User: The target is the phosphocarrier protein HPr.

Target sequence: MARSFTFVVTDPNGLHARPASELVSKAQACQSQVTVGLGESVADAKSILGIMGLGVKCGDMLTVRVEGKDEESAAQNLERFFKENLK

Starting minibinder: SDEEEFEEARKELGLKSDKEFVEWFLKGGMLEVAKKLGASEEEFEETKAVYEKGKKEFEEALAKGGEEAEKAVEKLKYFFLIFLRREAERIAKQ

Predicted starting complex, target first:
Amino acid sequence: MARSFTFVVTDPNGLHARPASELVSKAQACQSQVTVGLGESVADAKSILGIMGLGVKCGDMLTVRVEGKDEESAAQNLERFFKENLK
Amino acid sequence: SDEEEFEEARKELGLKSDKEFVEWFLKGGMLEVAKKLGASEEEFEETKAVYEKGKKEFEEALAKGGEEAEKAVEKLKYFFLIFLRREAERIAKQ
């Protein structure tokens, strides 16, 4: 069963280089697959090219989906990351 | 369009093809652009981290060849275009 959460980015710089790099690193450490959605666009969170390509700006609502063996803990850690780093 | 905007940037950089763009990117061209656009030490280190991850991911996809390599080139072009747009936004806020 997959876990998902939404997050509205309030950082004035959006999902800029530093938090984007950290997000990718955390996603790569997960066993689960992780995707980030913005509207109709979806990116593999383990791909820096994909994540930066979303072009996330301040005010955008993201949907994060986590599916795999560690999905519960990974989703909790990722949601905490978003709350701590993209406000 | 995104493709037209990238092509204008590529030409302004003096890069005559996608191949020249890729070669320039792999040699750290993005970091040179960040310096020319006035990145602080902190902003430059953040850009370097993103560049290194993007370079690694691109090189891995290129090694697979075929459709994955072609998709990787298009992703790299768009990645760089997004970087340029963010740099322009940063400068406008100064």

All structures and binding effects here are computed, not measured. What does the binder edit I82Q do in the first round?

Model: I82Q is predicted to bind more tightly. The starting design has no reliable placement on HPr, whereas Q82, in binder helix 5, rests against target M52, G53 and G55 and hydrogen-bonds to the G53 backbone. Its amide probably suits the backbone that glycine leaves exposed. This variant becomes the template, the best design so far and the base for further edits.

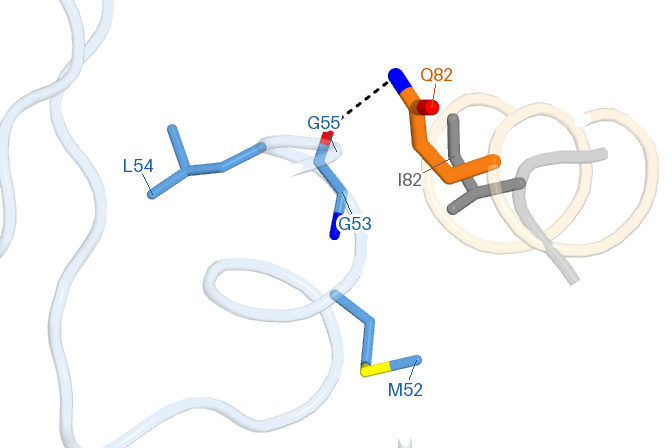
I82Q near target M52, G53 and G55, with the old side chain gray, the new one orange and target residues blue. Each close-up shows one of several predicted models, with close polar atoms joined by dashes; some don't hold up in repeat predictions, and the text doesn't count them.

User: What about E57F, in helix 4?

Model: E57F is far less likely to bind, by the model, and is dropped. Binder E57 hydrogen-bonds to target S47 and the backbone of I48 and L49. Phenylalanine cannot make those bonds, which may be why no dependable complex emerges.

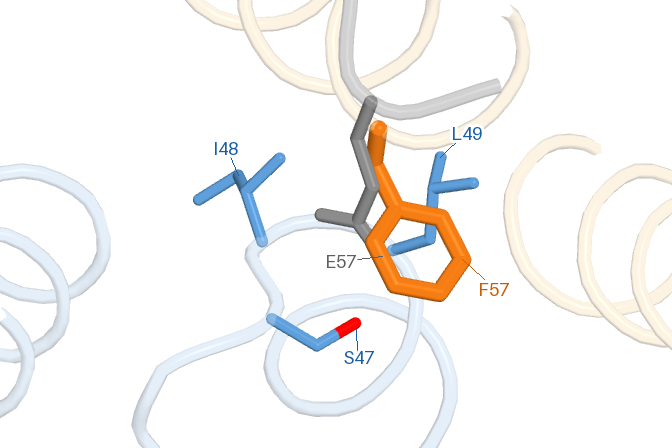
E57F laid onto the template's pose, beside target S47, I48 and L49.

User: And E46M, in the same helix?

Model: E46M comes out level in the prediction, so E46 stays. Glutamate only grazes target A17 and R18, while methionine lies against both. Binder E42 gains a salt bridge to target R18 and binder R86 meets target H16, but binder K53 leaves target S21.

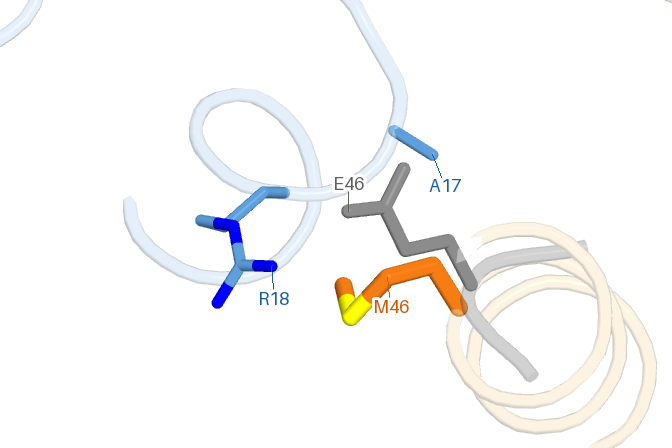
E46M beside target A17 and R18.

User: How does R86S fare in helix 5?

Model: R86S is predicted to be tolerated, though it is not kept. Arginine hydrogen-bonds to the target backbone at N13, L15 and V56, while serine just brushes target H16 and A17. Those bonds appear dispensable.

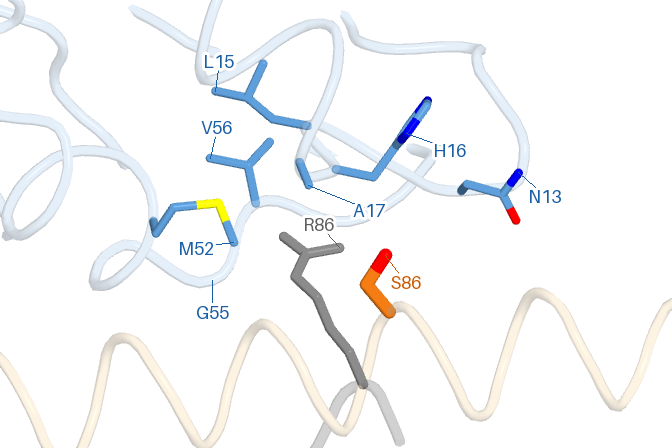
R86S with target N13, L15, H16, A17 and V56.

User: What happens with K53L?

Model: K53L comes out ahead in the prediction and joins the template. Both side chains reach from helix 4 to target S21 and I48, and binder R86 now touches target H16. Leucine is plausibly a better neighbor for the nonpolar isoleucine than charged lysine is.

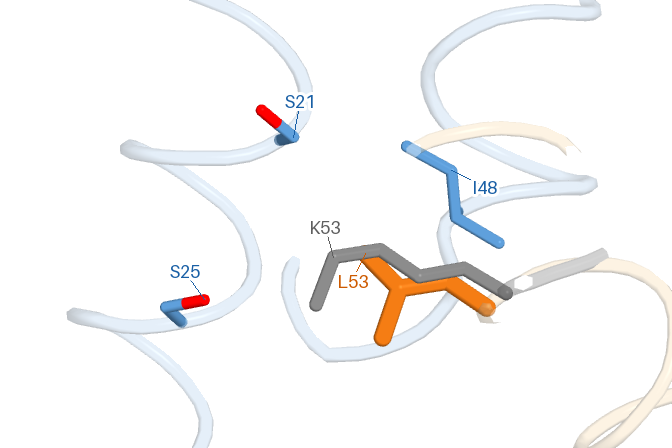
K53L near target S21, S25 and I48.

User: And E57D?

Model: E57D is predicted to bind much more weakly, so E57 remains. The variant has no trustworthy pose. Aspartate keeps the charge but is one carbon shorter, probably too short to bond with target S47 and the adjoining backbone.

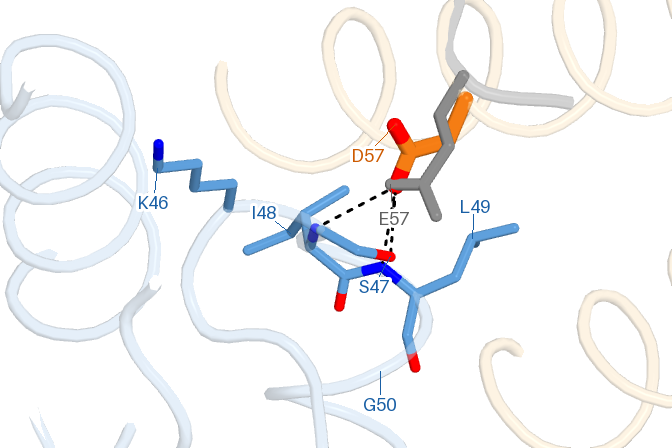
E57D beside target S47, I48 and L49.

User: What does Y78L do in helix 5?

Model: Y78L is far more likely to bind, by the model, and is carried forward. Tyrosine hardly meets target G53, whereas leucine settles against it, although binder F79 loses contact with target I48. The bulky ring may have hindered a close fit.

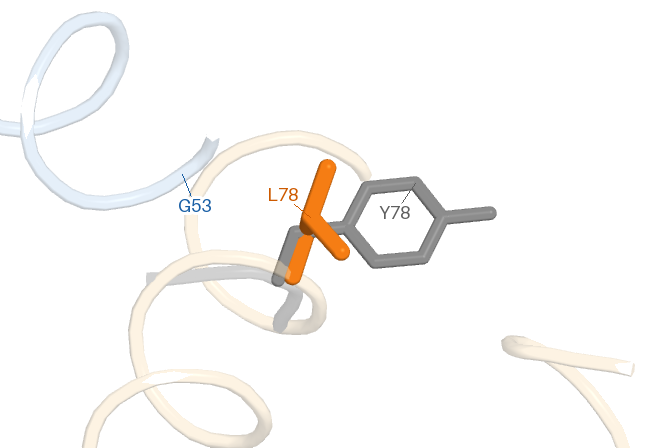
Y78L next to target G53.

User: How about Q82F?

Model: Q82F falls far behind in the prediction and is discarded. The ring still touches target G53 and G55, but loses glutamine's backbone hydrogen bond and its contact with target M52. Binder V50 also parts from target I48 and M52, and binder L78 from target G53, suggesting that the disruption spreads.

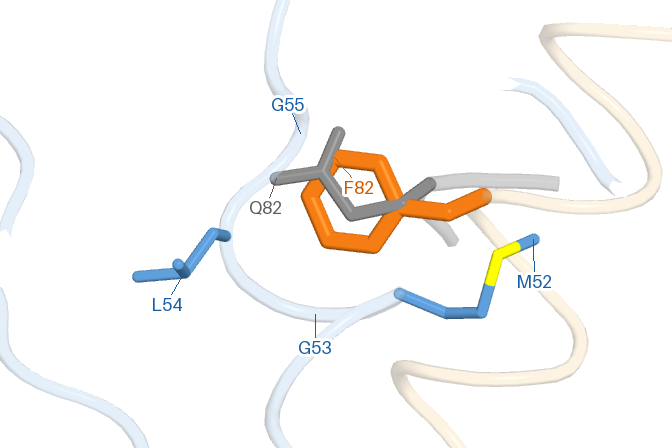
Q82F with target M52, G53 and G55.

User: What comes of E57S?

Model: E57S is predicted to be highly damaging, and the template stands. No convincing pose remains. Serine can form hydrogen bonds, but presumably lacks the reach and charge that glutamate brings to target S47, I48 and L49.

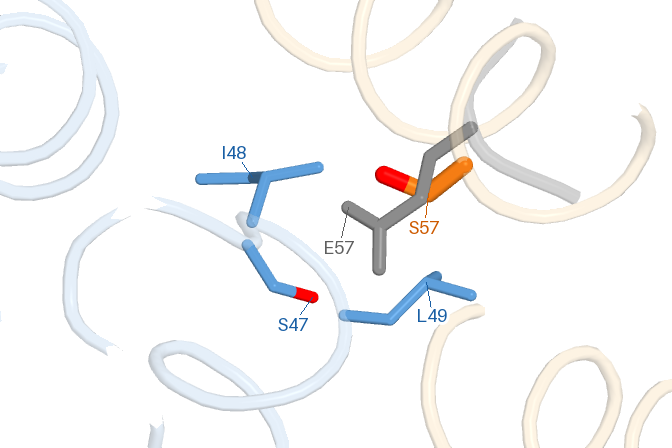
E57S near target S47, I48 and L49.

User: And E89S, in helix 5?

Model: E89S leaves predicted binding about the same and is not adopted. Glutamate's salt bridge with target K57 goes, serine finds no lasting partner, and binder L53 slips off target S21. The bridge seems to add little.

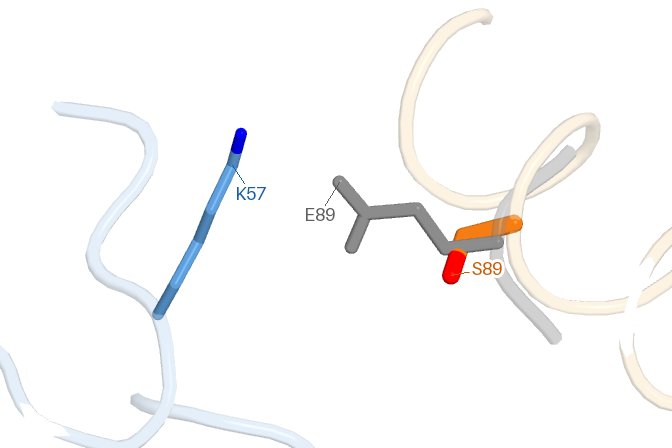
E89S beside target K57.

User: What does the round with F58L show?

Model: F58L is predicted to be advantageous and enters the template. This helix 4 position only skims target L49 either way. Elsewhere, binder K75 gains a hydrogen bond to target S47 and binder R86 to the backbone of target L15, while binder L78 eases off target G53. The benefit may be indirect, through how the helices settle.

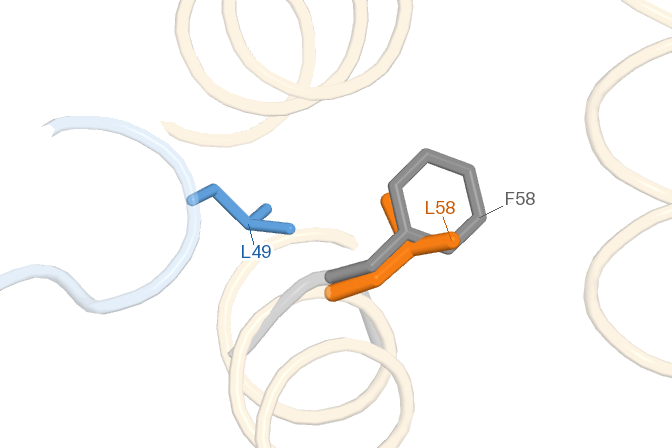
F58L next to target L49.

User: How does L78S compare?

Model: L78S is about as likely to bind, by the model, so L78 stays. Serine sits against target G53, which leucine now only grazes. Binder Q82 loses its hydrogen bond to that glycine, and binder V50 its contact with target A17. This suggests the earlier gain owed more to removing tyrosine than to adding leucine.

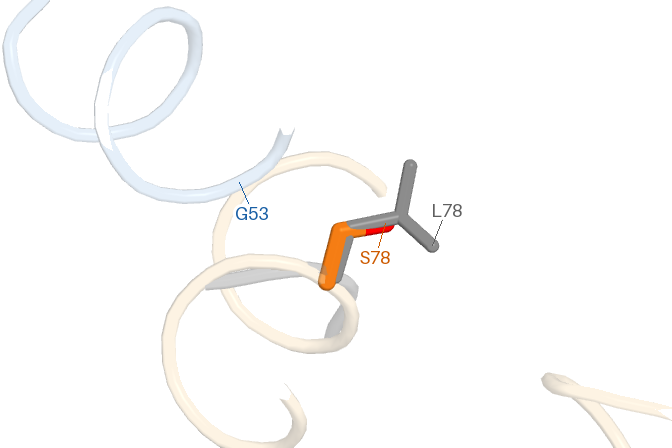
L78S beside target G53.

User: What about A72T, in helix 5?

Model: A72T ties with the template in the prediction and is set aside. Both residues scarcely reach target L49. Binder L76 gains contact with that leucine, to no evident benefit.

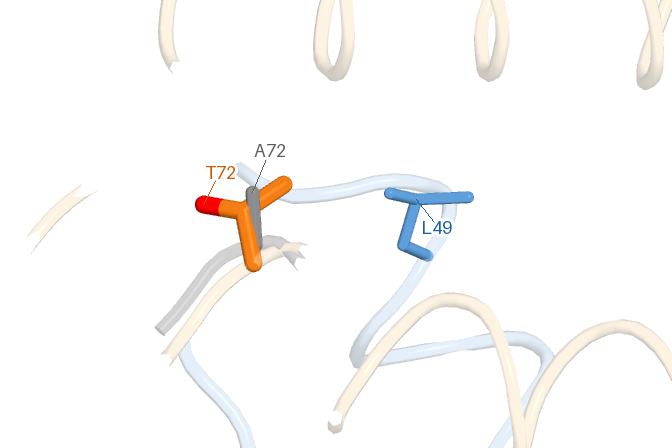
A72T near target L49.

User: And F79N, in the same helix?

Model: F79N is predicted to bind far more weakly and is rejected. Phenylalanine covers target L49 and M52, while asparagine keeps only L49, which binder L76 also now touches. A small polar group is probably a poor match for this hydrophobic patch.

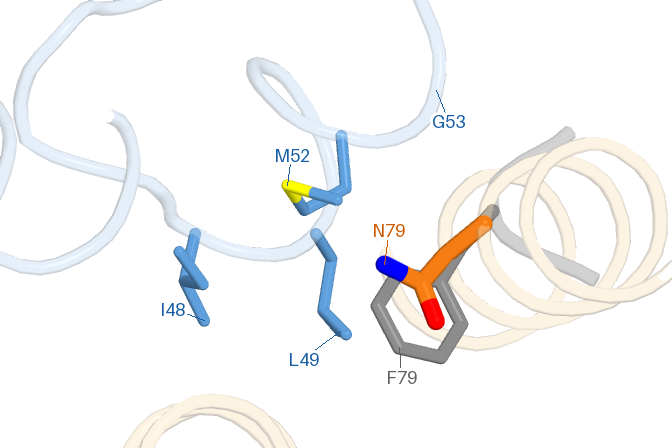
F79N with target I48, L49 and M52.

User: What is the effect of A72Y?

Model: A72Y comes out far behind in the prediction, so alanine stays. Tyrosine likewise makes little contact with target L49, but binder E57 loses its packing and backbone hydrogen bond there, and binder V50 leaves target M52. New contacts from binder L76 and L78 to target L49 and G53, respectively, do not compensate. The large ring may nudge the binder out of position.

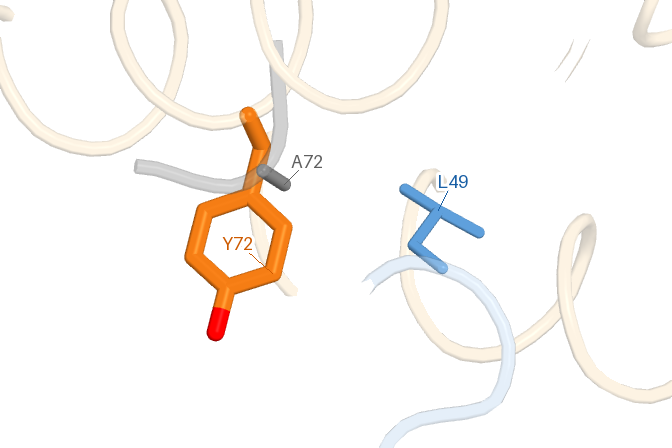
A72Y beside target L49.

User: How does F79V do?

Model: By the model, F79V is much less likely to bind, and it is not kept. Valine touches target L49 and M52 just as phenylalanine does, so the contacts alone do not explain this. It may fill the space less completely.

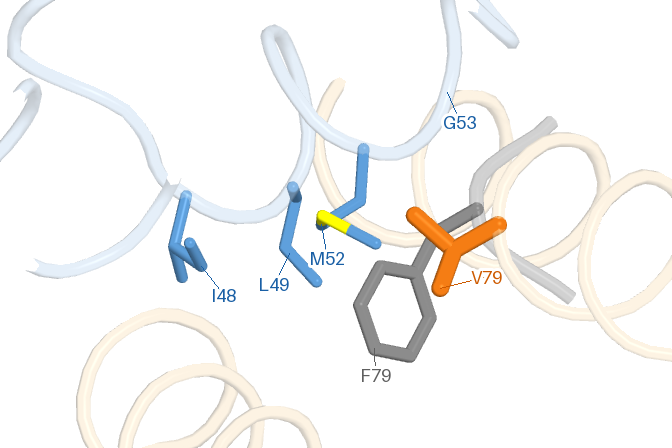
F79V near target I48, L49 and M52.

User: And F79Y?

Model: F79Y is predicted to be tolerated, with no clear gain, so F79 remains. Tyrosine still covers target L49 and M52. Binder K75 and L78 pick up target G50 and G53, respectively, while binder R86 loses its bond to the target L15 backbone. Taken with asparagine and valine, this points to a need for a large aromatic side chain.

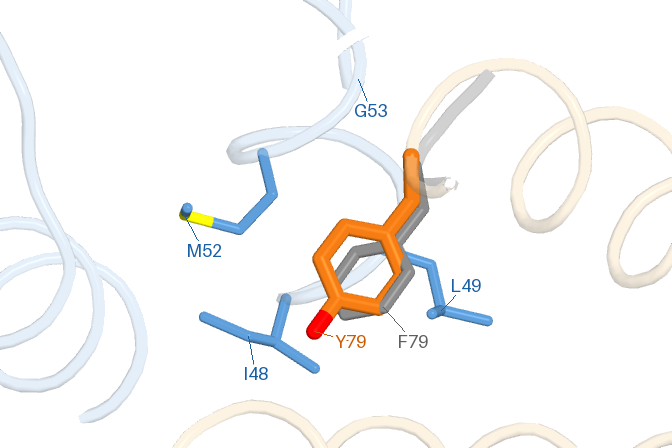
F79Y beside target I48, L49, M52 and G53.

User: What does E46D change?

Model: E46D is predicted to bind about as tightly, and the template is unchanged. Glutamate brushes target A17, whereas aspartate leans on target R18. Binder L76, L78 and F79 gain contacts with target L49, G53 and I48, respectively, and binder V50 loses target M52. As with methionine, the contacts shift without a clear benefit.

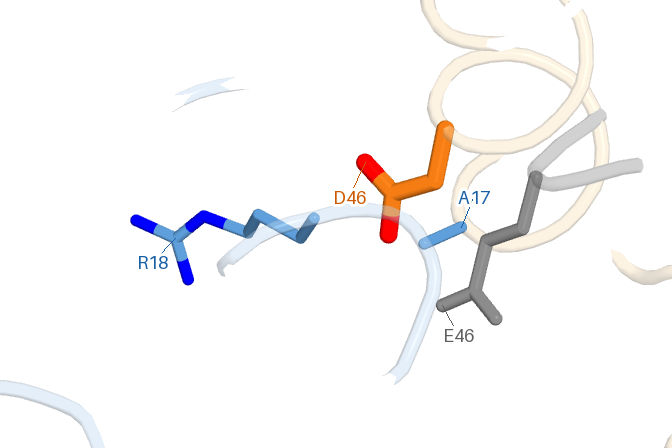
E46D with target A17 and R18.

User: Which design is best overall, and what does this target want from a binder?

Model: The best carries I82Q, K53L, Y78L and F58L. It comes out far ahead of the start in the prediction, with a confidently modelled interface formed by helices 4 and 5.

Final sequence: SDEEEFEEARKELGLKSDKEFVEWFLKGGMLEVAKKLGASEEEFEETKAVYELGKKELEEALAKGGEEAEKAVEKLKLFFLQFLRREAERIAKQ

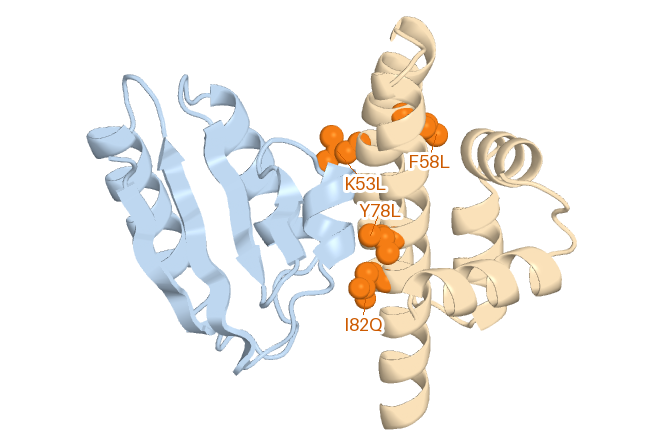
The whole final complex, with the target pale blue, the binder pale orange and side chains that differ from the start as orange spheres.

The predictions favor hydrophobic cover for target I48, L49 and M52, flanked by polar side chains that reach the target's backbone. That cover comes from binder V50, a leucine in preference to lysine at 53, and phenylalanine or tyrosine at 79. On one flank, binder position 57 needs glutamate, which bonds to target S47 and the I48 and L49 backbone. Binder K75 also bonds to that serine, though neither K75 nor V50 is tested by an edit. On the other flank, glutamine at binder position 82 suits the surface around target G53 and G55.

Binder R86 and E89 make polar contacts, but either can become serine at little predicted cost, and position 46 accepts methionine or aspartate. The model prefers leucine to phenylalanine at binder position 58, and modest side chains at 72 and 78. It argues against tyrosine at 72 or 78, isoleucine or phenylalanine at 82, asparagine or valine at 79, and every replacement tried for E57, even aspartate.